# Interface mutations in a minibinder designed against an SCP domain-containing protein

A tryptophan on a β-strand marked the site on the target, an SCP domain-containing protein, offering both an aromatic ring and a backbone available for hydrogen bonding. An 83-residue helical minibinder was modelled against it. All structures and binding effects described here were computed, and none was measured at the bench.

Target sequence: MSDPSVTSAAPPAPSSNTPSIATSGSPSNTFAGMLNGVRADNGAESVSYDARLGTAARRHANDMAANNFFSHTGSDGSSGGDRITDAGYNWRTWGENIARGQQDERAVLNAWVNSPGHQRNNVNPRFEDFALAKADSNRGPYWVLLLAAEQ

Starting binder: MRKLTKEEKKELKKLTKAFVKYIKDNNAYDIEDFLEKESKREGVSKEALKIFEELTDEAKEILEKEGFDSVEKLQEVLDRIIK

A binder loop ran along this strand, N27 and Y29 pairing their backbones with target E96 and W94. Binder D30 and E32 formed salt bridges with target R126, while binder K60 reached target W91. Each variant was compared with the reference, the best design up to that point.

## 1. D33Y+D69N

D33Y+D69N was predicted to improve binding. In helix 2, D33 had only grazed target R126, whereas tyrosine lay against target R120 and hydrogen-bonded to it; binder K37 also ceased to sit near that like charge. The backbone hydrogen bond of loop residue 69 moved from target D82 to T85, and the asparagine met target W91. Removing a negative charge near target D82 may have helped, but neither mutation was isolated. Both were carried forward.

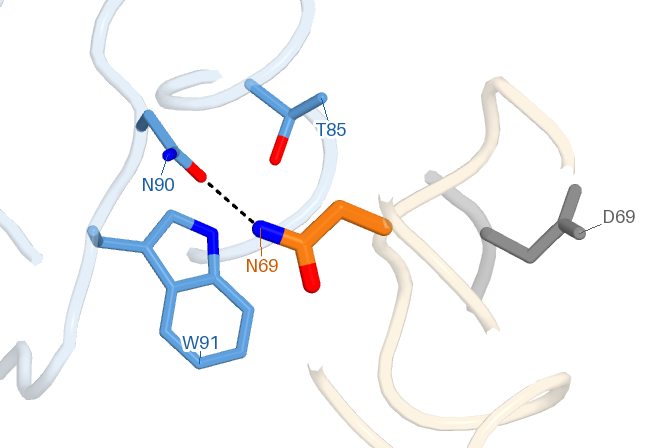
D69N near target T85, N90 and W91, with the old binder laid onto the new pose (old side chain gray, new orange, target residues blue). In every panel, a dashed line is a polar contact in that particular model; only those that persist from model to model count as bonds in the text.

## 2. Y29V+N69W

Y29V+N69W ranked lower than the reference. Valine preserved the loop's backbone bonds to target T93 and W94 and still touched W91 and W94. Binder W69 also contacted target W91, but its backbone now bonded to target S79 and D82 instead of T85. These largely conserved contacts did not explain the decline.

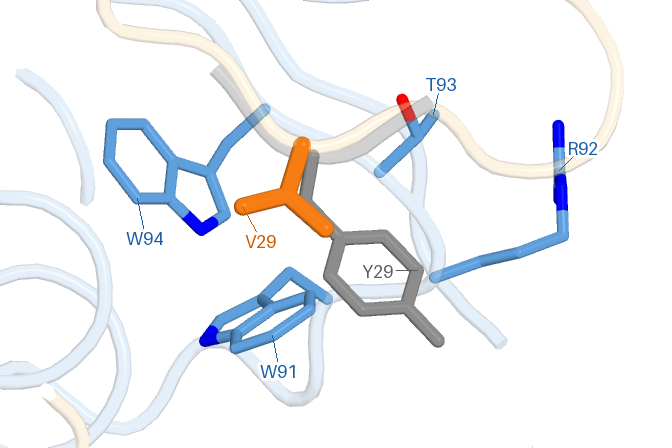
Y29V beside target W91, R92, T93 and W94.

## 3. D30N+K60S

D30N+K60S was expected to hurt binding severely, and the variant could not be placed reliably. In the reference, D30 paired with target R126, and K60 reached from helix 3 to the backbone of target W91. Asparagine lacks the charge and serine the length, so either loss could have mattered.

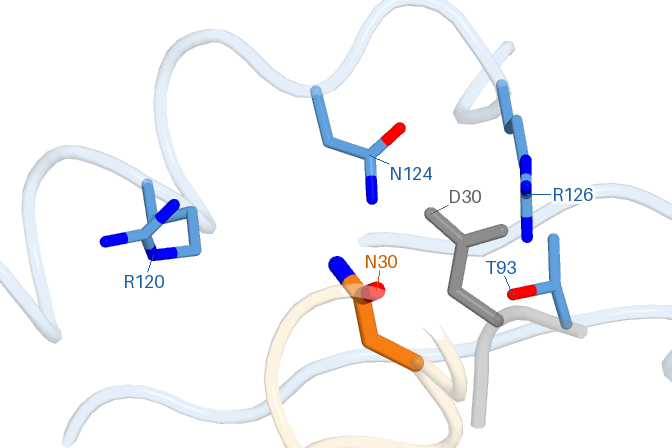
D30N among target T93, R120, N124 and R126.

## 4. D30N+Y33D

D30N+Y33D was predicted to destabilize the complex greatly. N30 kept the hydrogen bond to target N124 but lost the salt bridge to R126. Reverting Y33 removed its contacts with target R120, and binder K37 again approached that arginine. Both target arginines thus lost favorable partners, a plausible cause.

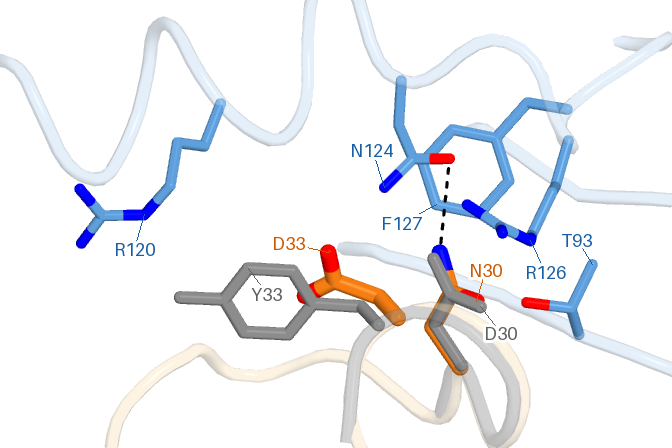
D30N+Y33D with target R120, N124 and R126.

## 5. A28G+K60E

A28G+K60E ranked far lower, with no dependable model of the complex. A28 had only brushed target W94, G95 and N121, but glycine may have loosened the strand-pairing loop. Glutamate, unlike K60, could not donate a hydrogen bond to the backbone of target W91.

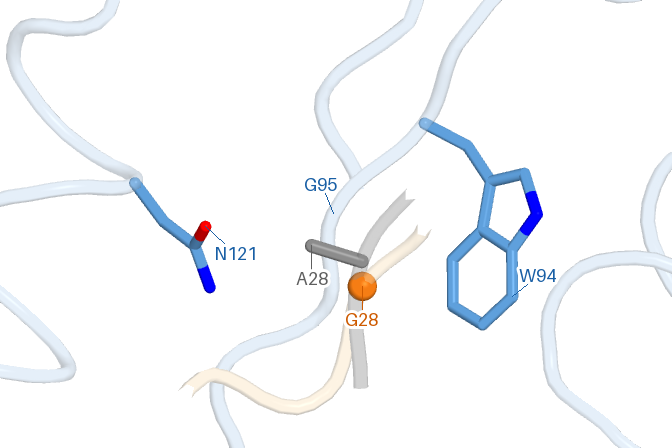
A28G next to target W94, G95 and N121.

## 6. N27T+Y29D

With N27T+Y29D, the design was expected to be a much weaker binder. Its position on the target was uncertain, leaving only the old contacts as a guide. N27 had hydrogen-bonded to target H72, and Y29 had rested on target W91 and W94, an aromatic surface probably ill suited to a carboxylate.

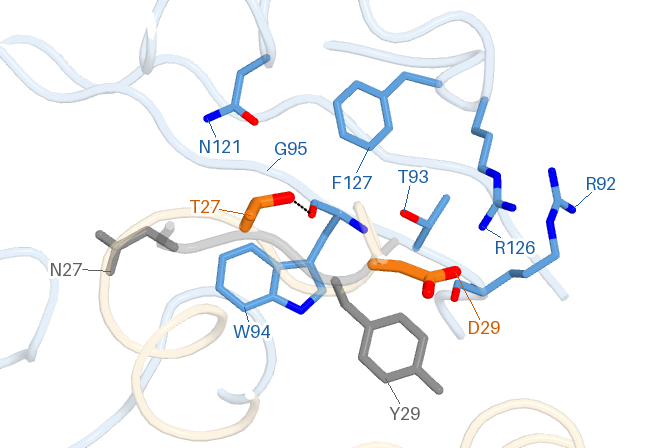
N27T+Y29D near target T93, W94, G95 and N121.

## 7. Y29L+E64N

Y29L+E64N was predicted to impair binding. Leucine reproduced the tyrosine's backbone bonds and its contact with target W91 and W94. In helix 3, the shorter N64 gave up the glutamate's hydrogen bonds to target N90 and Q151. The contacts therefore pointed toward position 64, without proving it responsible.

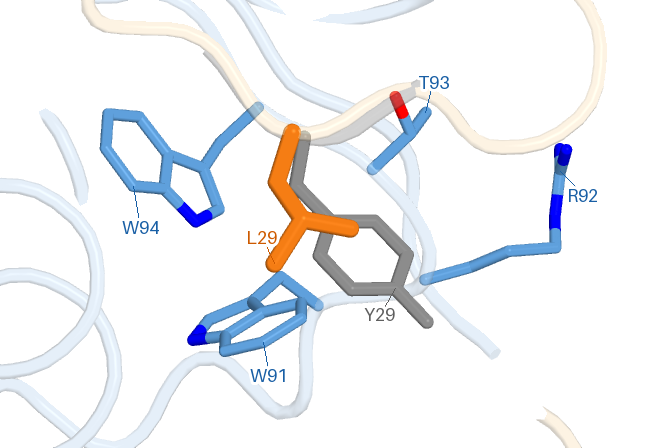
Y29L beside target W91, R92, T93 and W94.

## 8. D30S+N69T

A large loss of predicted stability followed D30S+N69T. Serine hydrogen-bonded to target T93 and N124 but could not replace the salt bridge to R126, and T69 made no lasting contact. Binder Y33 lost its hydrogen bond to target R120 while gaining contact with N124. A new salt bridge from binder E32 to target R92 apparently did not compensate.

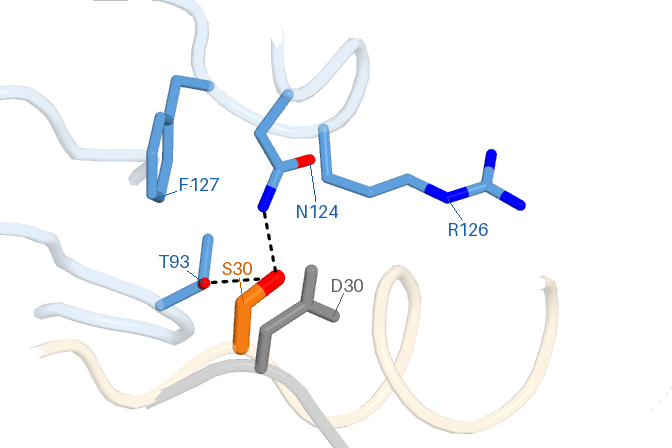
D30S among target T93, N124, R126 and F127.

## 9. K60I+N69T

K60I+N69T ranked far below the reference. Isoleucine, having no side-chain donor, lost the hydrogen bond to the backbone of target W91 and scarcely reached that residue. T69 exchanged contacts with target T85 and W91 for hydrogen bonds to D82, which binder F68 also touched. The missing lysine was a plausible cause, although the threonine could have contributed.

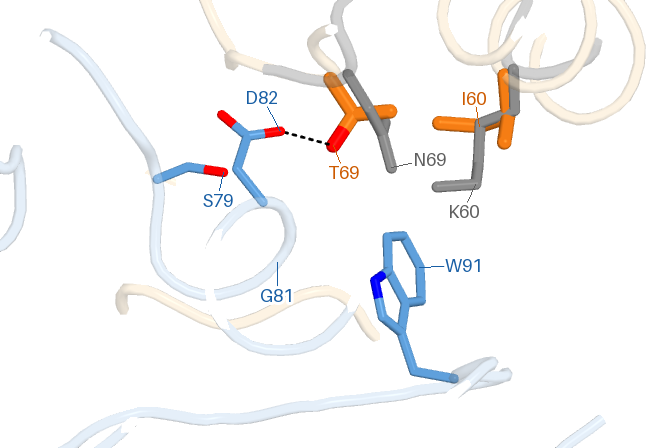
K60I+N69T near target S79, G81, D82 and W91, with the old binder laid onto the new pose.

## 10. A28S+E72R

A28S+E72R left predicted binding essentially unchanged and was not retained. Serine, like alanine, lightly touched target W94, G95 and N121. In helix 4, arginine removed a like-charge pairing with target D82 but made only marginal contact, perhaps too little to matter.

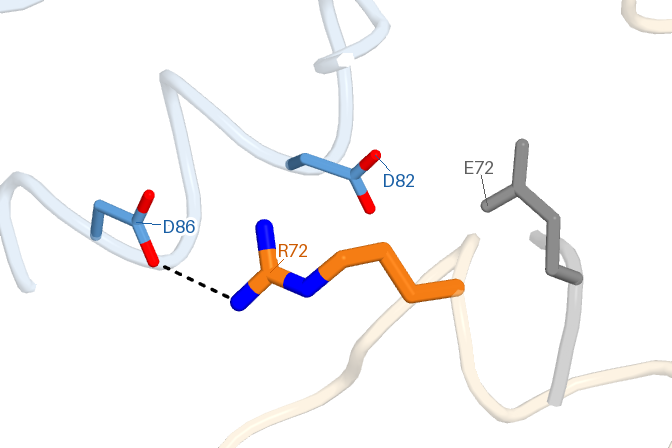
E72R with target D82 and D86.

## 11. N27T+N69T

N27T+N69T was expected to hurt binding substantially. T27 kept the backbone pairing with target E96 and added a bond to that backbone, but touched target H72 without hydrogen-bonding to it. T69 had no stable partner, and binder E32 lost its salt bridge to target R126. The cost could not be assigned to any one loss.

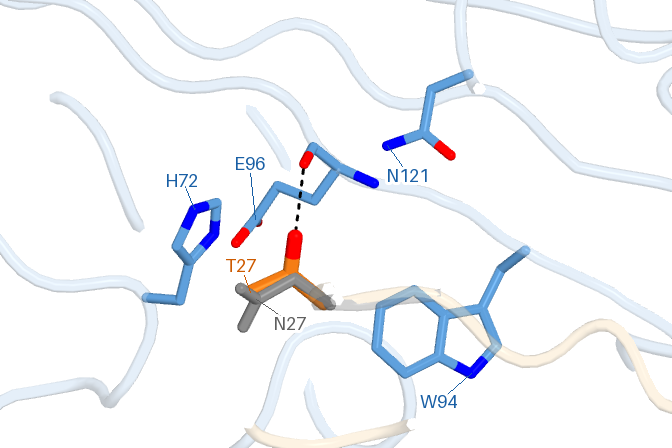
N27T among target H72, W94, E96 and N121.

## 12. A28D+E64M

A28D+E64M was predicted to impair binding sharply. D28 formed a salt bridge with target R120 while binder Y33 lost its hydrogen bond there, suggesting competition for the arginine. M64 lay against target T85 and N90 but lacked the glutamate's hydrogen bonds to N90 and Q151.

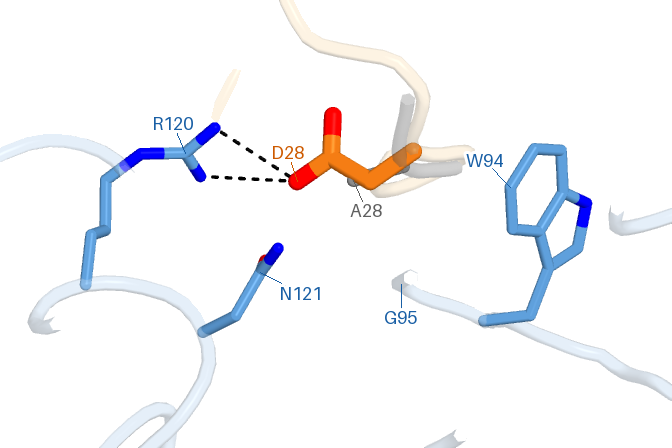
A28D near target W94, G95, R120 and N121.

## 13. T16V+I23L

The helix 1 pair T16V+I23L ranked far lower and yielded no trustworthy binding geometry. T16 had made no persistent target contact, whereas I23 had leaned on target W94. Altered branching may have spoiled that fit, or either mutation may have disturbed the binder's own packing.

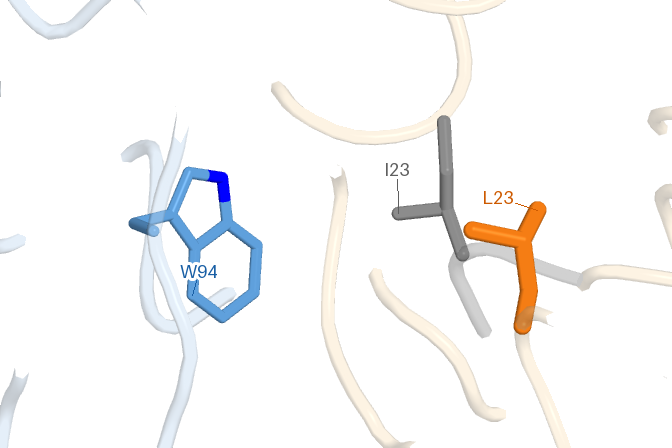
I23L beside target W94.

## 14. Y29L+S70Y

Y29L+S70Y was predicted to stabilize the complex and became the reference. Leucine again preserved the contacts of position 29. In helix 4, S70 had merely skimmed target D82; Y70 bonded to it through the backbone and set its ring against target W91. Binder K60, N69 and V71 gained contacts with target N90, D82 and S79, respectively, although binder Y33 lost its hydrogen bond to target R120. Fuller packing around the new tyrosine was a likely explanation, but S70Y was not tested alone.

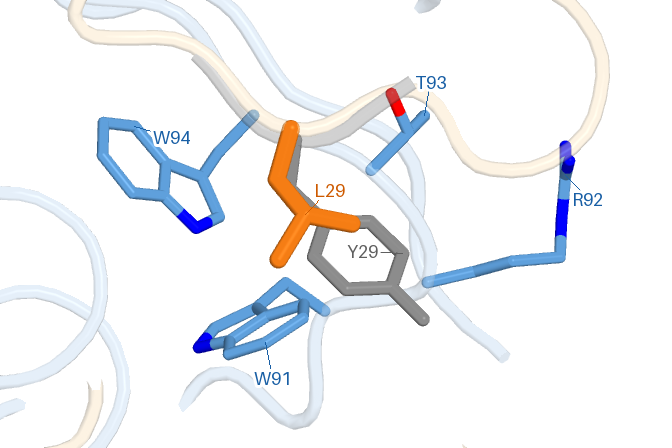
Y29L with target W91, R92, T93 and W94.

## 15. N27D+A28E

Against the new reference, N27D+A28E was expected to be a far weaker binder. D27 retained the contacts with target H72 and E96, and E28 gained a salt bridge to target R120, so the contacts gave no explanation. Partly burying new negative charges near target E96 may have been costly.

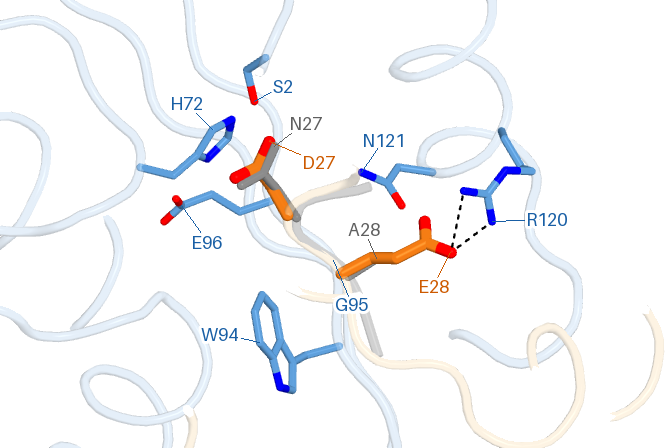
N27D+A28E among target H72, W94, E96 and R120.

## 16. N27L+A28M

N27L+A28M was predicted to destabilize the complex severely, and no reliable arrangement emerged. Leucine could not supply the asparagine's hydrogen bond to target H72, while methionine may have crowded the space beside target W94 and G95.

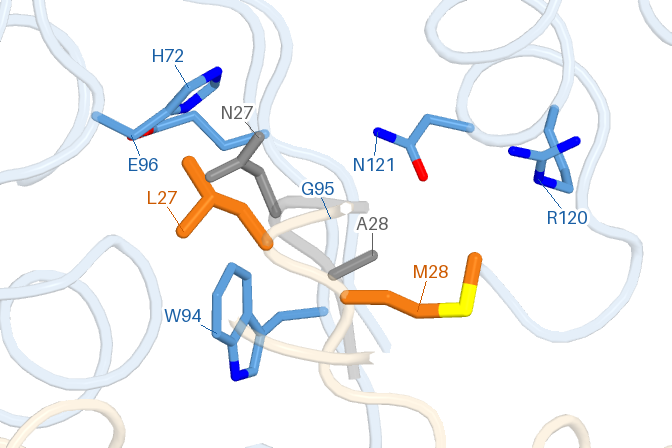
N27L+A28M laid onto the earlier design's pose, near target H72, W94, G95 and E96.

## 17. N27L+A28K

N27L+A28K also ranked far lower, its placement unresolved. Leucine again removed the polar partner of target H72, and lysine would have brought bulk and positive charge near target R120.

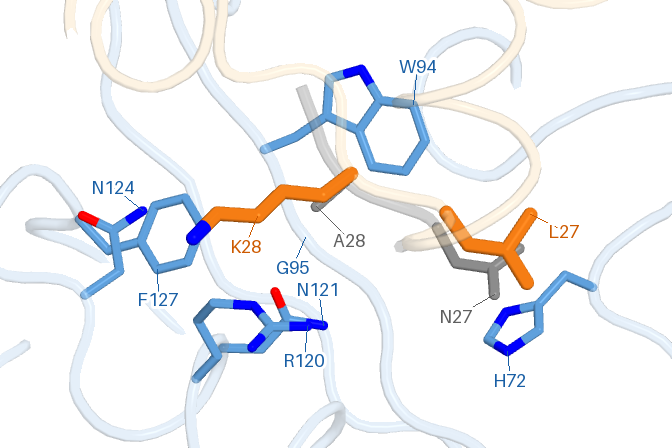
N27L+A28K laid onto the earlier design's pose, near target H72, W94, R120 and N121.

## The resulting design and the target's preferences

The best design was variant 14, carrying Y29L+D33Y+D69N+S70Y, and it ranked far higher than the starting binder.

Final binder: MRKLTKEEKKELKKLTKAFVKYIKDNNALDIEYFLEKESKREGVSKEALKIFEELTDEAKEILEKEGFNYVEKLQEVLDRIIK

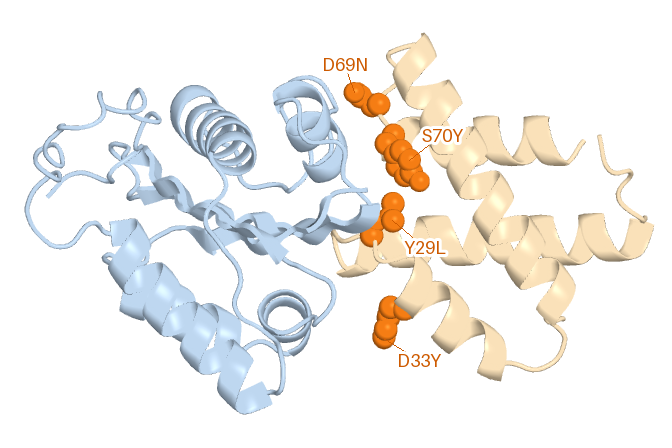
The whole final complex, with the target pale blue, the binder pale orange and side chains differing from the start as orange spheres.

The predictions favored a binder loop paired with the backbone of target W94 and E96. It carried asparagine at 27 for target H72, a small alanine or serine at 28, and leucine or tyrosine at 29 against target W91 and W94, with binder I23 alongside. Acidic residues at 30 and 32 engaged target R126, and lysine at 60 bonded to the backbone of target W91. The higher-ranked designs added tyrosines at 33 and 70, near target R120 and W91, and a neutral asparagine at 69.

Because mutations came in pairs, the cautions for single positions remained inferences. The predictions disfavored variants that neutralized binder D30, replaced N27, K60 or E64, put threonine at 69, or placed glycine, bulk or charge at 28, even when a new salt bridge formed.